Nanobody substitutions against a Sanguibacter anti-sigma B factor antagonist

The nanobody covers a mostly helical surface of the Sanguibacter anti-sigma B factor antagonist, where aliphatic side chains lie beside a serine, an arginine and a tyrosine. All structures and effects on binding here are computational judgements from a predictive model, not measurements.

Target sequence: MGNAEVGAFALDDKNESRWILTGEIDISVHEKFREVWSVDRRSATPVDVDMSDVTFIDSSGLRILYDARRATPEDEVPTLTNVPERVRWIIDVTGLTEMFRLVPAAPES

Starting nanobody: DVQLQASGGGSVQAGGSLRLSCVASQNLDDFFVMGWYRQVPGSQRERVALIAFDYKSYAGSVEGRFTISRDNAKNSIYLQMNNLKPEDSAVYYCRAWDNRFYWGQGTQVTVSS

Numbering runs sequentially along each chain, without an antibody numbering scheme. All substitutions are in the binder. Each trial modifies, and is compared with, the incumbent, meaning the best design so far.

Trial 1. W97E replaces a CDR3 tryptophan that rests against target S59, L62, I90 and T94. Computed binding goes down sharply, and no reliable pose emerges. Glutamate probably fails because it removes a broad ring and puts a charge on a largely nonpolar patch.

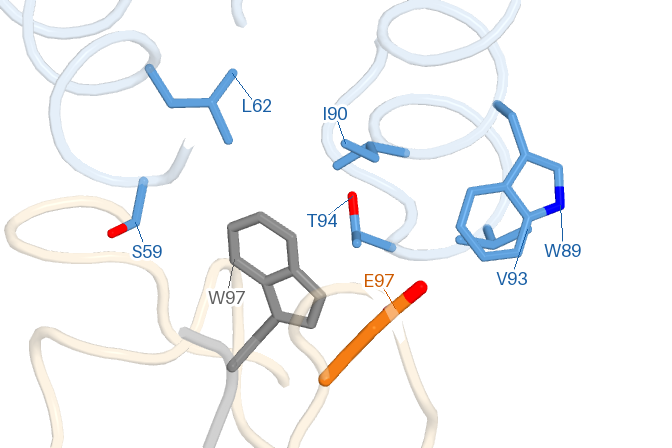
W97E near target S59, L62, I90 and T94, with the old side chain in gray, the new one in orange and target residues in blue. Only one of the repeated predictions is pictured each time, with dashes for its possible hydrogen bonds; the discussion ignores those that don't recur across predictions.

Trial 2. W97Y exchanges the same tryptophan for a smaller aromatic residue. Computed binding holds about level, so the starting design remains the incumbent. The tyrosine keeps target I90 and T94 but lets go of S59 and L62, while binder F32 gains contact with target I90. A single ring apparently covers enough of this patch.

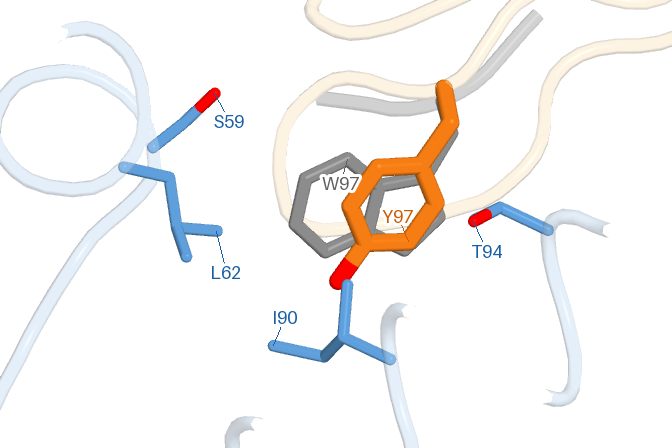
W97Y beside target S59, L62, I90 and T94.

Trial 3. F31I+V33Y+F53M+D54S alters CDR1 and CDR2. F31 grazes target R63, V33 touches target T94 and L96, F53 lies against target R63 and Y66, and D54 makes a backbone hydrogen bond with that tyrosine. Computed binding goes down. Y33 adds a hydrogen bond to the target T94 backbone and the other three keep their partners, but binder R95 loses its bonds to the backbone of target V93 and T94. The larger Y33 may displace it, though no substitution is isolated.

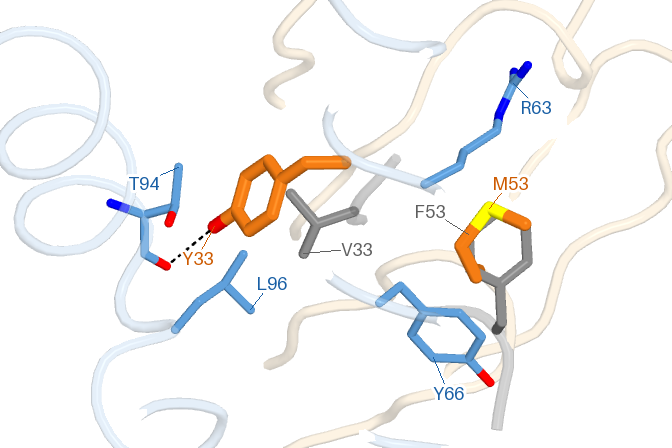
V33Y and F53M with target R63, Y66, T94 and L96.

Trial 4. F32V shrinks a CDR1 side chain that contacts target L62, R63 and L96. Computed binding goes up, making this the incumbent. Valine keeps target L62 and R63 and trades L96 for S59, against which binder N99 now also packs. Binder F53 loses target R63. The smaller side chain may let the loops settle closer around the serine.

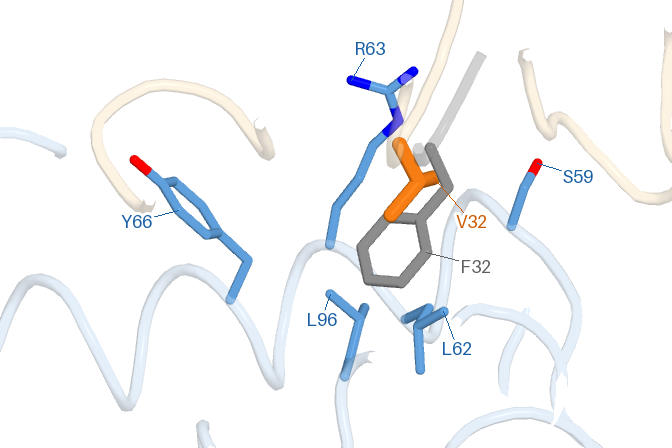
F32V among target S59, L62, R63, Y66 and L96.

Trial 5. L50I changes the CDR2 leucine lying over G95, in a target loop. Computed binding goes up again, and I50 is carried forward with V32. Isoleucine touches the same glycine, now joined by binder framework residue R47. Glycine leaves the backbone exposed, and a side chain that branches nearer its base may fit that surface better.

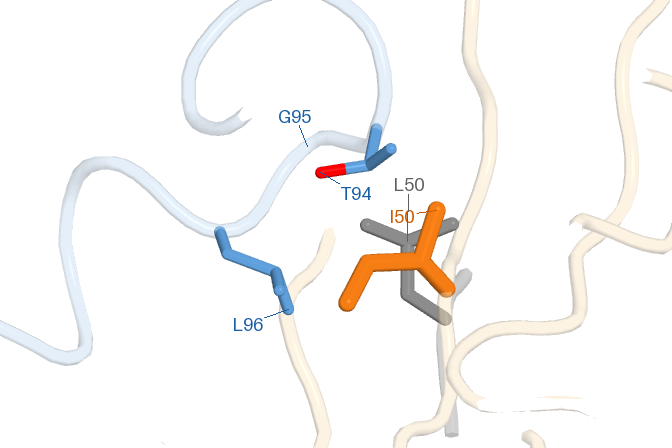
L50I next to target T94, G95 and L96.

Trial 6. F31W+V33G+F53M+D54E returns to the positions of trial 3. F31 skims target R63, V33 meets target T94 and L96, and F53 and D54 both engage target Y66. Computed binding goes down by a wide margin. W31 reaches target S59, S60 and R63, M53 stays on target Y66, and E54 forms a salt bridge with target R70. However, G33 makes no lasting contact, and binder D29 and V32 both lose target R63. The new contacts seem not to repay the disturbance to CDR1.

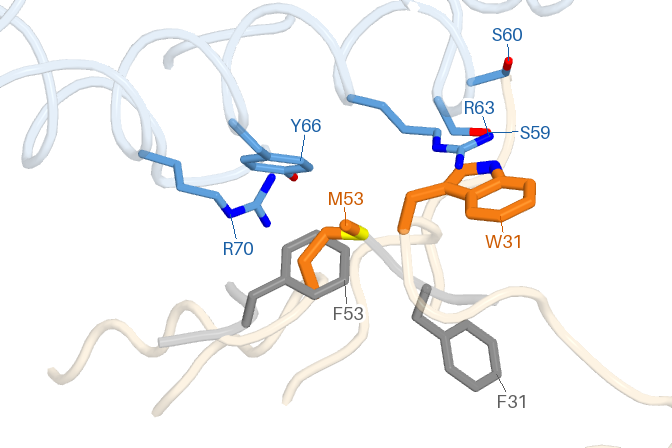
F31W and F53M with target S59, S60, R63, Y66 and R70.

Trial 7. M34L+A52I+F53Y+W97Y spans all three CDRs. M34 has no stable target contact, A52 only brushes target Y66, L96 and M99, F53 rests on target Y66, and W97 covers target S59, L62, I90 and T94. Computed binding goes up, and all four join the incumbent. I52 packs against target Y66 and L96, while Y53 adds packing and a hydrogen bond to target R63. Y97 keeps the tryptophan's partners except I90, L34 stays off the interface, and binder S57 gains a hydrogen bond to target E98. Fuller CDR2 packing is a plausible cause, but the credit belongs to the set.

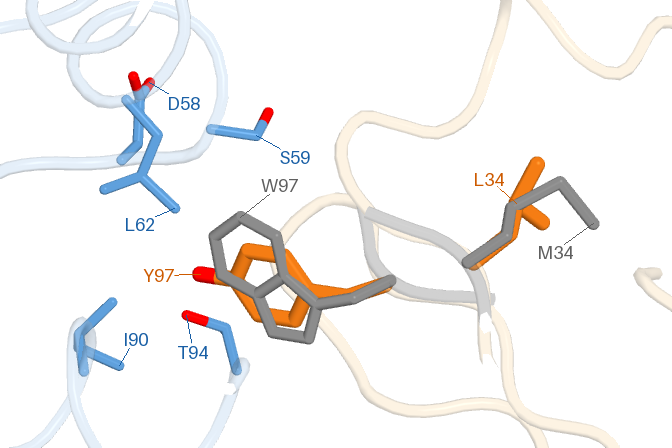
W97Y and M34L, shown with target D58, S59, L62, I90 and T94.

Trial 8. V32F+I52L+Y97F+F101L changes four packing residues. V32 touches target S59, L62 and R63, and I52 touches target Y66 and L96. In CDR3, Y97 meets target S59, L62 and T94, and F101 meets target V93 and T94. Computed binding goes down steeply. L52 adds target M99, but F32 and F97 both leave target S59, L101 loses steady contact, and binder I50 comes off target G95. Undoing trial 4 probably contributes, although the other substitutions may share the cost.

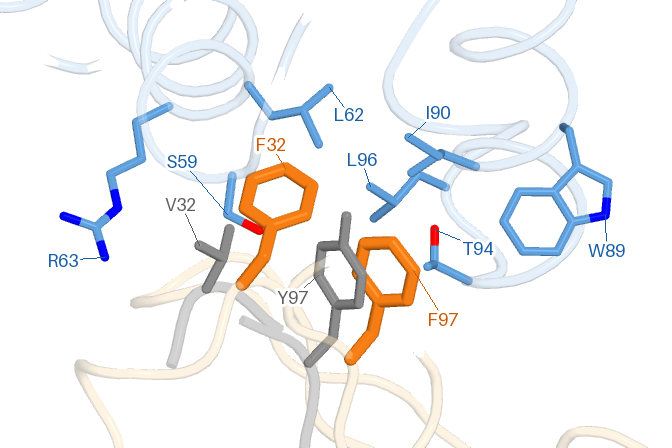
Y97F and V32F with target S59, L62, R63, I90, T94 and L96.

Trial 9. I50L puts leucine back in place of the isoleucine on target G95. Computed binding goes down a long way. Leucine still touches the glycine, and binder R47 gains a salt bridge with target E98. Yet binder V33 loses target L96, and binder Y55 loses its hydrogen bond to the target M99 backbone. Together with trial 5, this suggests that the shape of residue 50 helps seat its neighbours.

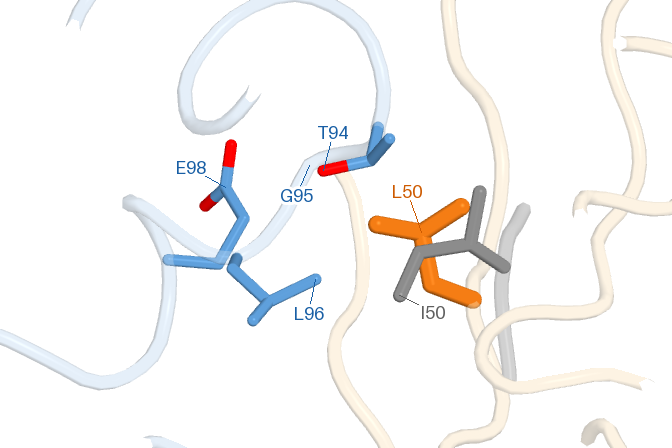
I50L beside target T94, G95, L96 and E98.

Trial 10. F101Y adds a hydroxyl to the CDR3 ring that lies against target V93 and T94. Computed binding goes down heavily, leaving no trustworthy pose. The hydroxyl may lack room or a hydrogen-bonding partner there.

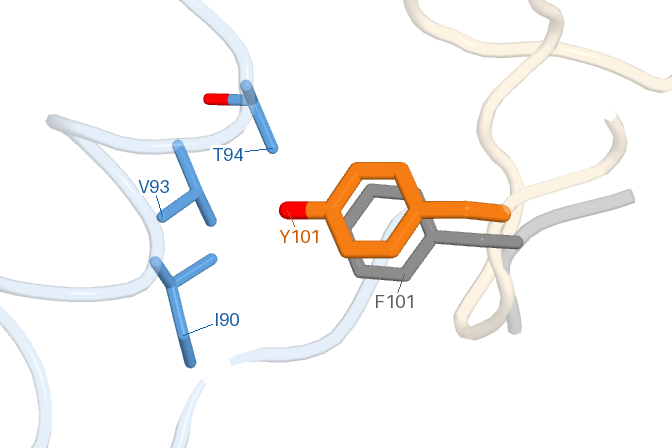
F101Y near target I90, V93 and T94.

Trial 11. D30E+R95K+Y97L+F101Y combines one CDR1 substitution with three in CDR3. D30 is marginally in touch with target R63, R95 bonds to the target V93 backbone, Y97 covers target S59, L62 and T94, and F101 contacts target V93 and T94. Computed binding goes far down, and the binder cannot be placed with confidence. F101Y does this alone, so little can be inferred about the other three.

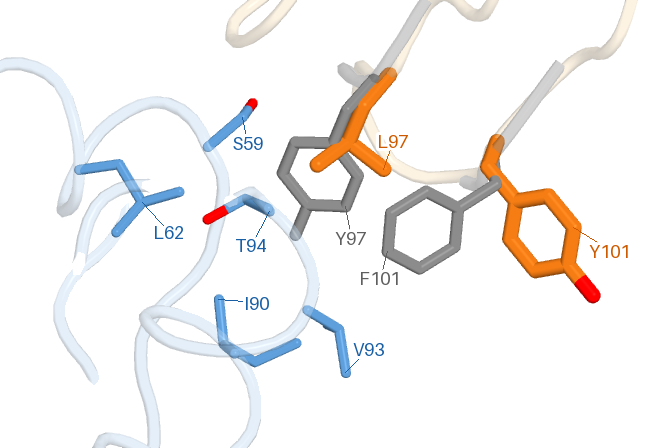
Y97L and F101Y laid onto the earlier design's pose, with target S59, L62, I90, V93 and T94.

Trial 12. D29Y+I52L+Y55K+Y97R removes an acid and adds two bases. D29 has a backbone hydrogen bond with target R63, I52 contacts target Y66 and L96, and Y97 contacts target S59, L62 and T94. Y55 packs against target R69 and M99 and bonds to the latter's backbone. Computed binding goes down, and the binder moves to another surface. There L52 and K55 touch target A8, Y29 makes a backbone hydrogen bond with target K14, and R97 pairs with target D50 and D53 while lying close to the like-charged target R18. Swapping two interface tyrosines for positive charges may make the original site less attractive.

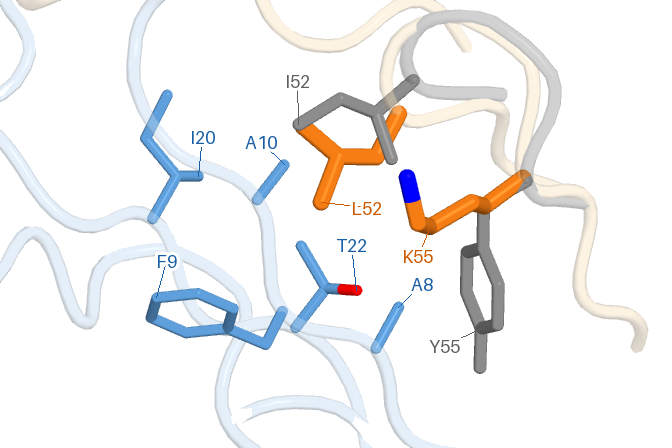
I52L and Y55K with target A8, F9, A10, I20 and T22, the old binder laid onto the new pose.

Trial 13. N99Y replaces the CDR3 asparagine that hydrogen-bonds to both the side chain and backbone of target S59. Computed binding goes down markedly, with no dependable pose. A bulky phenol probably cannot reproduce the compact amide's paired bonds.

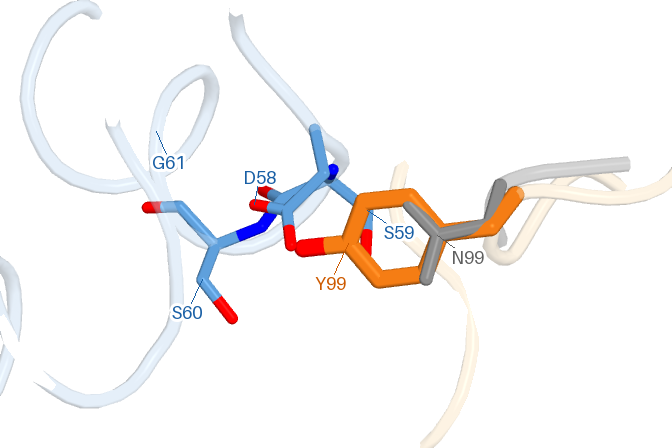
N99Y laid onto the earlier design's pose, near target D58, S59, S60 and G61.

Trial 14. Y53H swaps the CDR2 tyrosine that packs against target R63 and Y66 and hydrogen-bonds to the arginine. Computed binding goes down greatly. Histidine keeps only target Y66, probably because it is too short to span both residues.

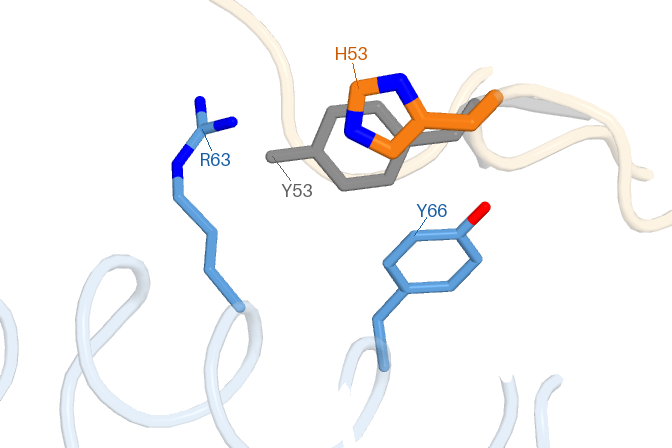
Y53H with target R63 and Y66.

Trial 15. F31V trims a CDR1 ring that makes only glancing contact with target R63. Computed binding goes down. Valine has no persistent target contact, binder V33 loses target L96, and binder Y55 loses its bond to target M99. The small local change does not explain the result, though F31 may support the shape of CDR1.

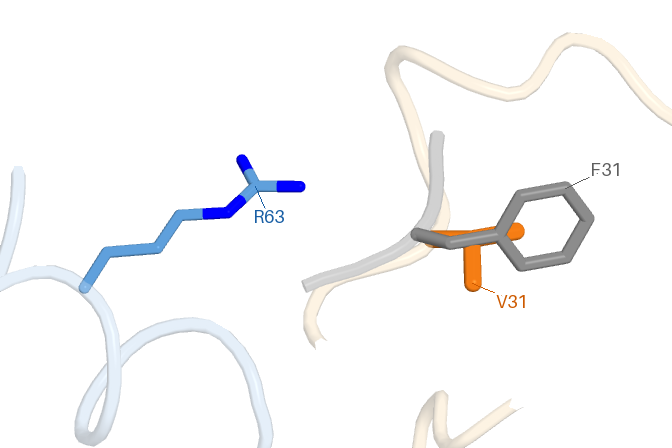
F31V near target R63.

Trial 16. R95H replaces the CDR3 arginine that hydrogen-bonds to the backbone of target V93. Computed binding goes down severely. Histidine makes no steady contact, and the links from binder V33 to target L96 and from binder Y55 to target M99 disappear, despite new contacts elsewhere. Arginine's length and hydrogen-bond donors likely suit the exposed carbonyl near the end of this target helix.

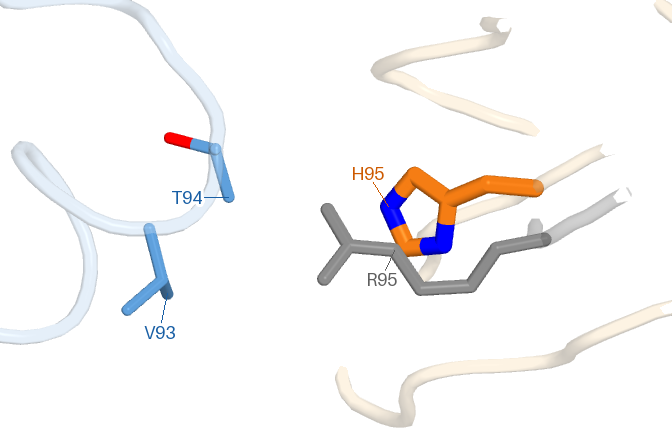
R95H beside target V93 and T94.

Trial 17. Y55H+R95V+Y97N+D98T changes CDR2 and CDR3. Y55 engages target R69 and M99, R95 bonds to the target V93 backbone, Y97 covers target S59, L62 and T94, and D98 hydrogen-bonds to target S59. Computed binding goes down drastically, and no credible pose remains. Losing R95 is a likely contributor given trial 16, but the four effects cannot be separated.

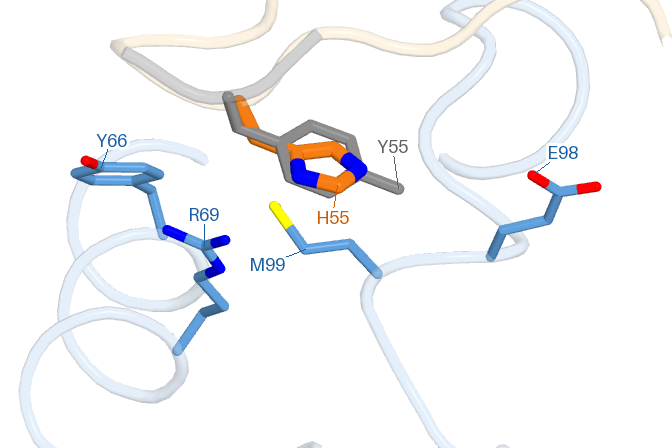
Y55H laid onto the earlier design's pose, with target Y66, R69, E98 and M99.

The best design is the incumbent from trial 7, carrying F32V+M34L+L50I+A52I+F53Y+W97Y. Its computed binding is far above that of the start, and its interface is predicted with confidence.

Final nanobody: DVQLQASGGGSVQAGGSLRLSCVASQNLDDFVVLGWYRQVPGSQRERVAIIIYDYKSYAGSVEGRFTISRDNAKNSIYLQMNNLKPEDSAVYYCRAYDNRFYWGQGTQVTVSS

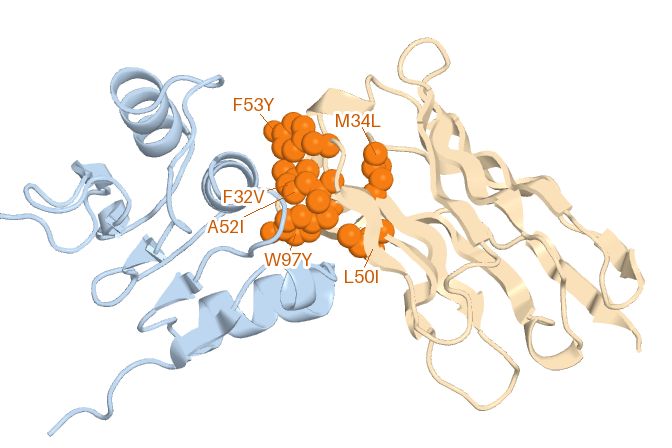
The final complex, with the target in pale blue, the binder in pale orange and side chains that differ from the start as orange spheres.

The predictions favor closely fitted nonpolar side chains supported by a few well-placed hydrogen bonds. In the binder, that means valine at 32 against target S59, L62 and R63, isoleucine at 50 over target G95, and tyrosine at 53 across target R63 and Y66. CDR3 does best with arginine at 95 for the target V93 backbone, tyrosine or tryptophan at 97, asparagine at 99 for target S59, and phenylalanine at 101 against target V93 and T94. Binder V33, I52, Y55 and D98 also contribute contacts, but are tested only in combinations.

The predictions disfavor glutamate at binder position 97, histidine at 53 or 95, tyrosine at 99 or 101, leucine at 50 and valine at 31. Changes as small as a moved methyl group or an added hydroxyl can be costly, and every variant that gains a salt bridge has lower computed binding overall.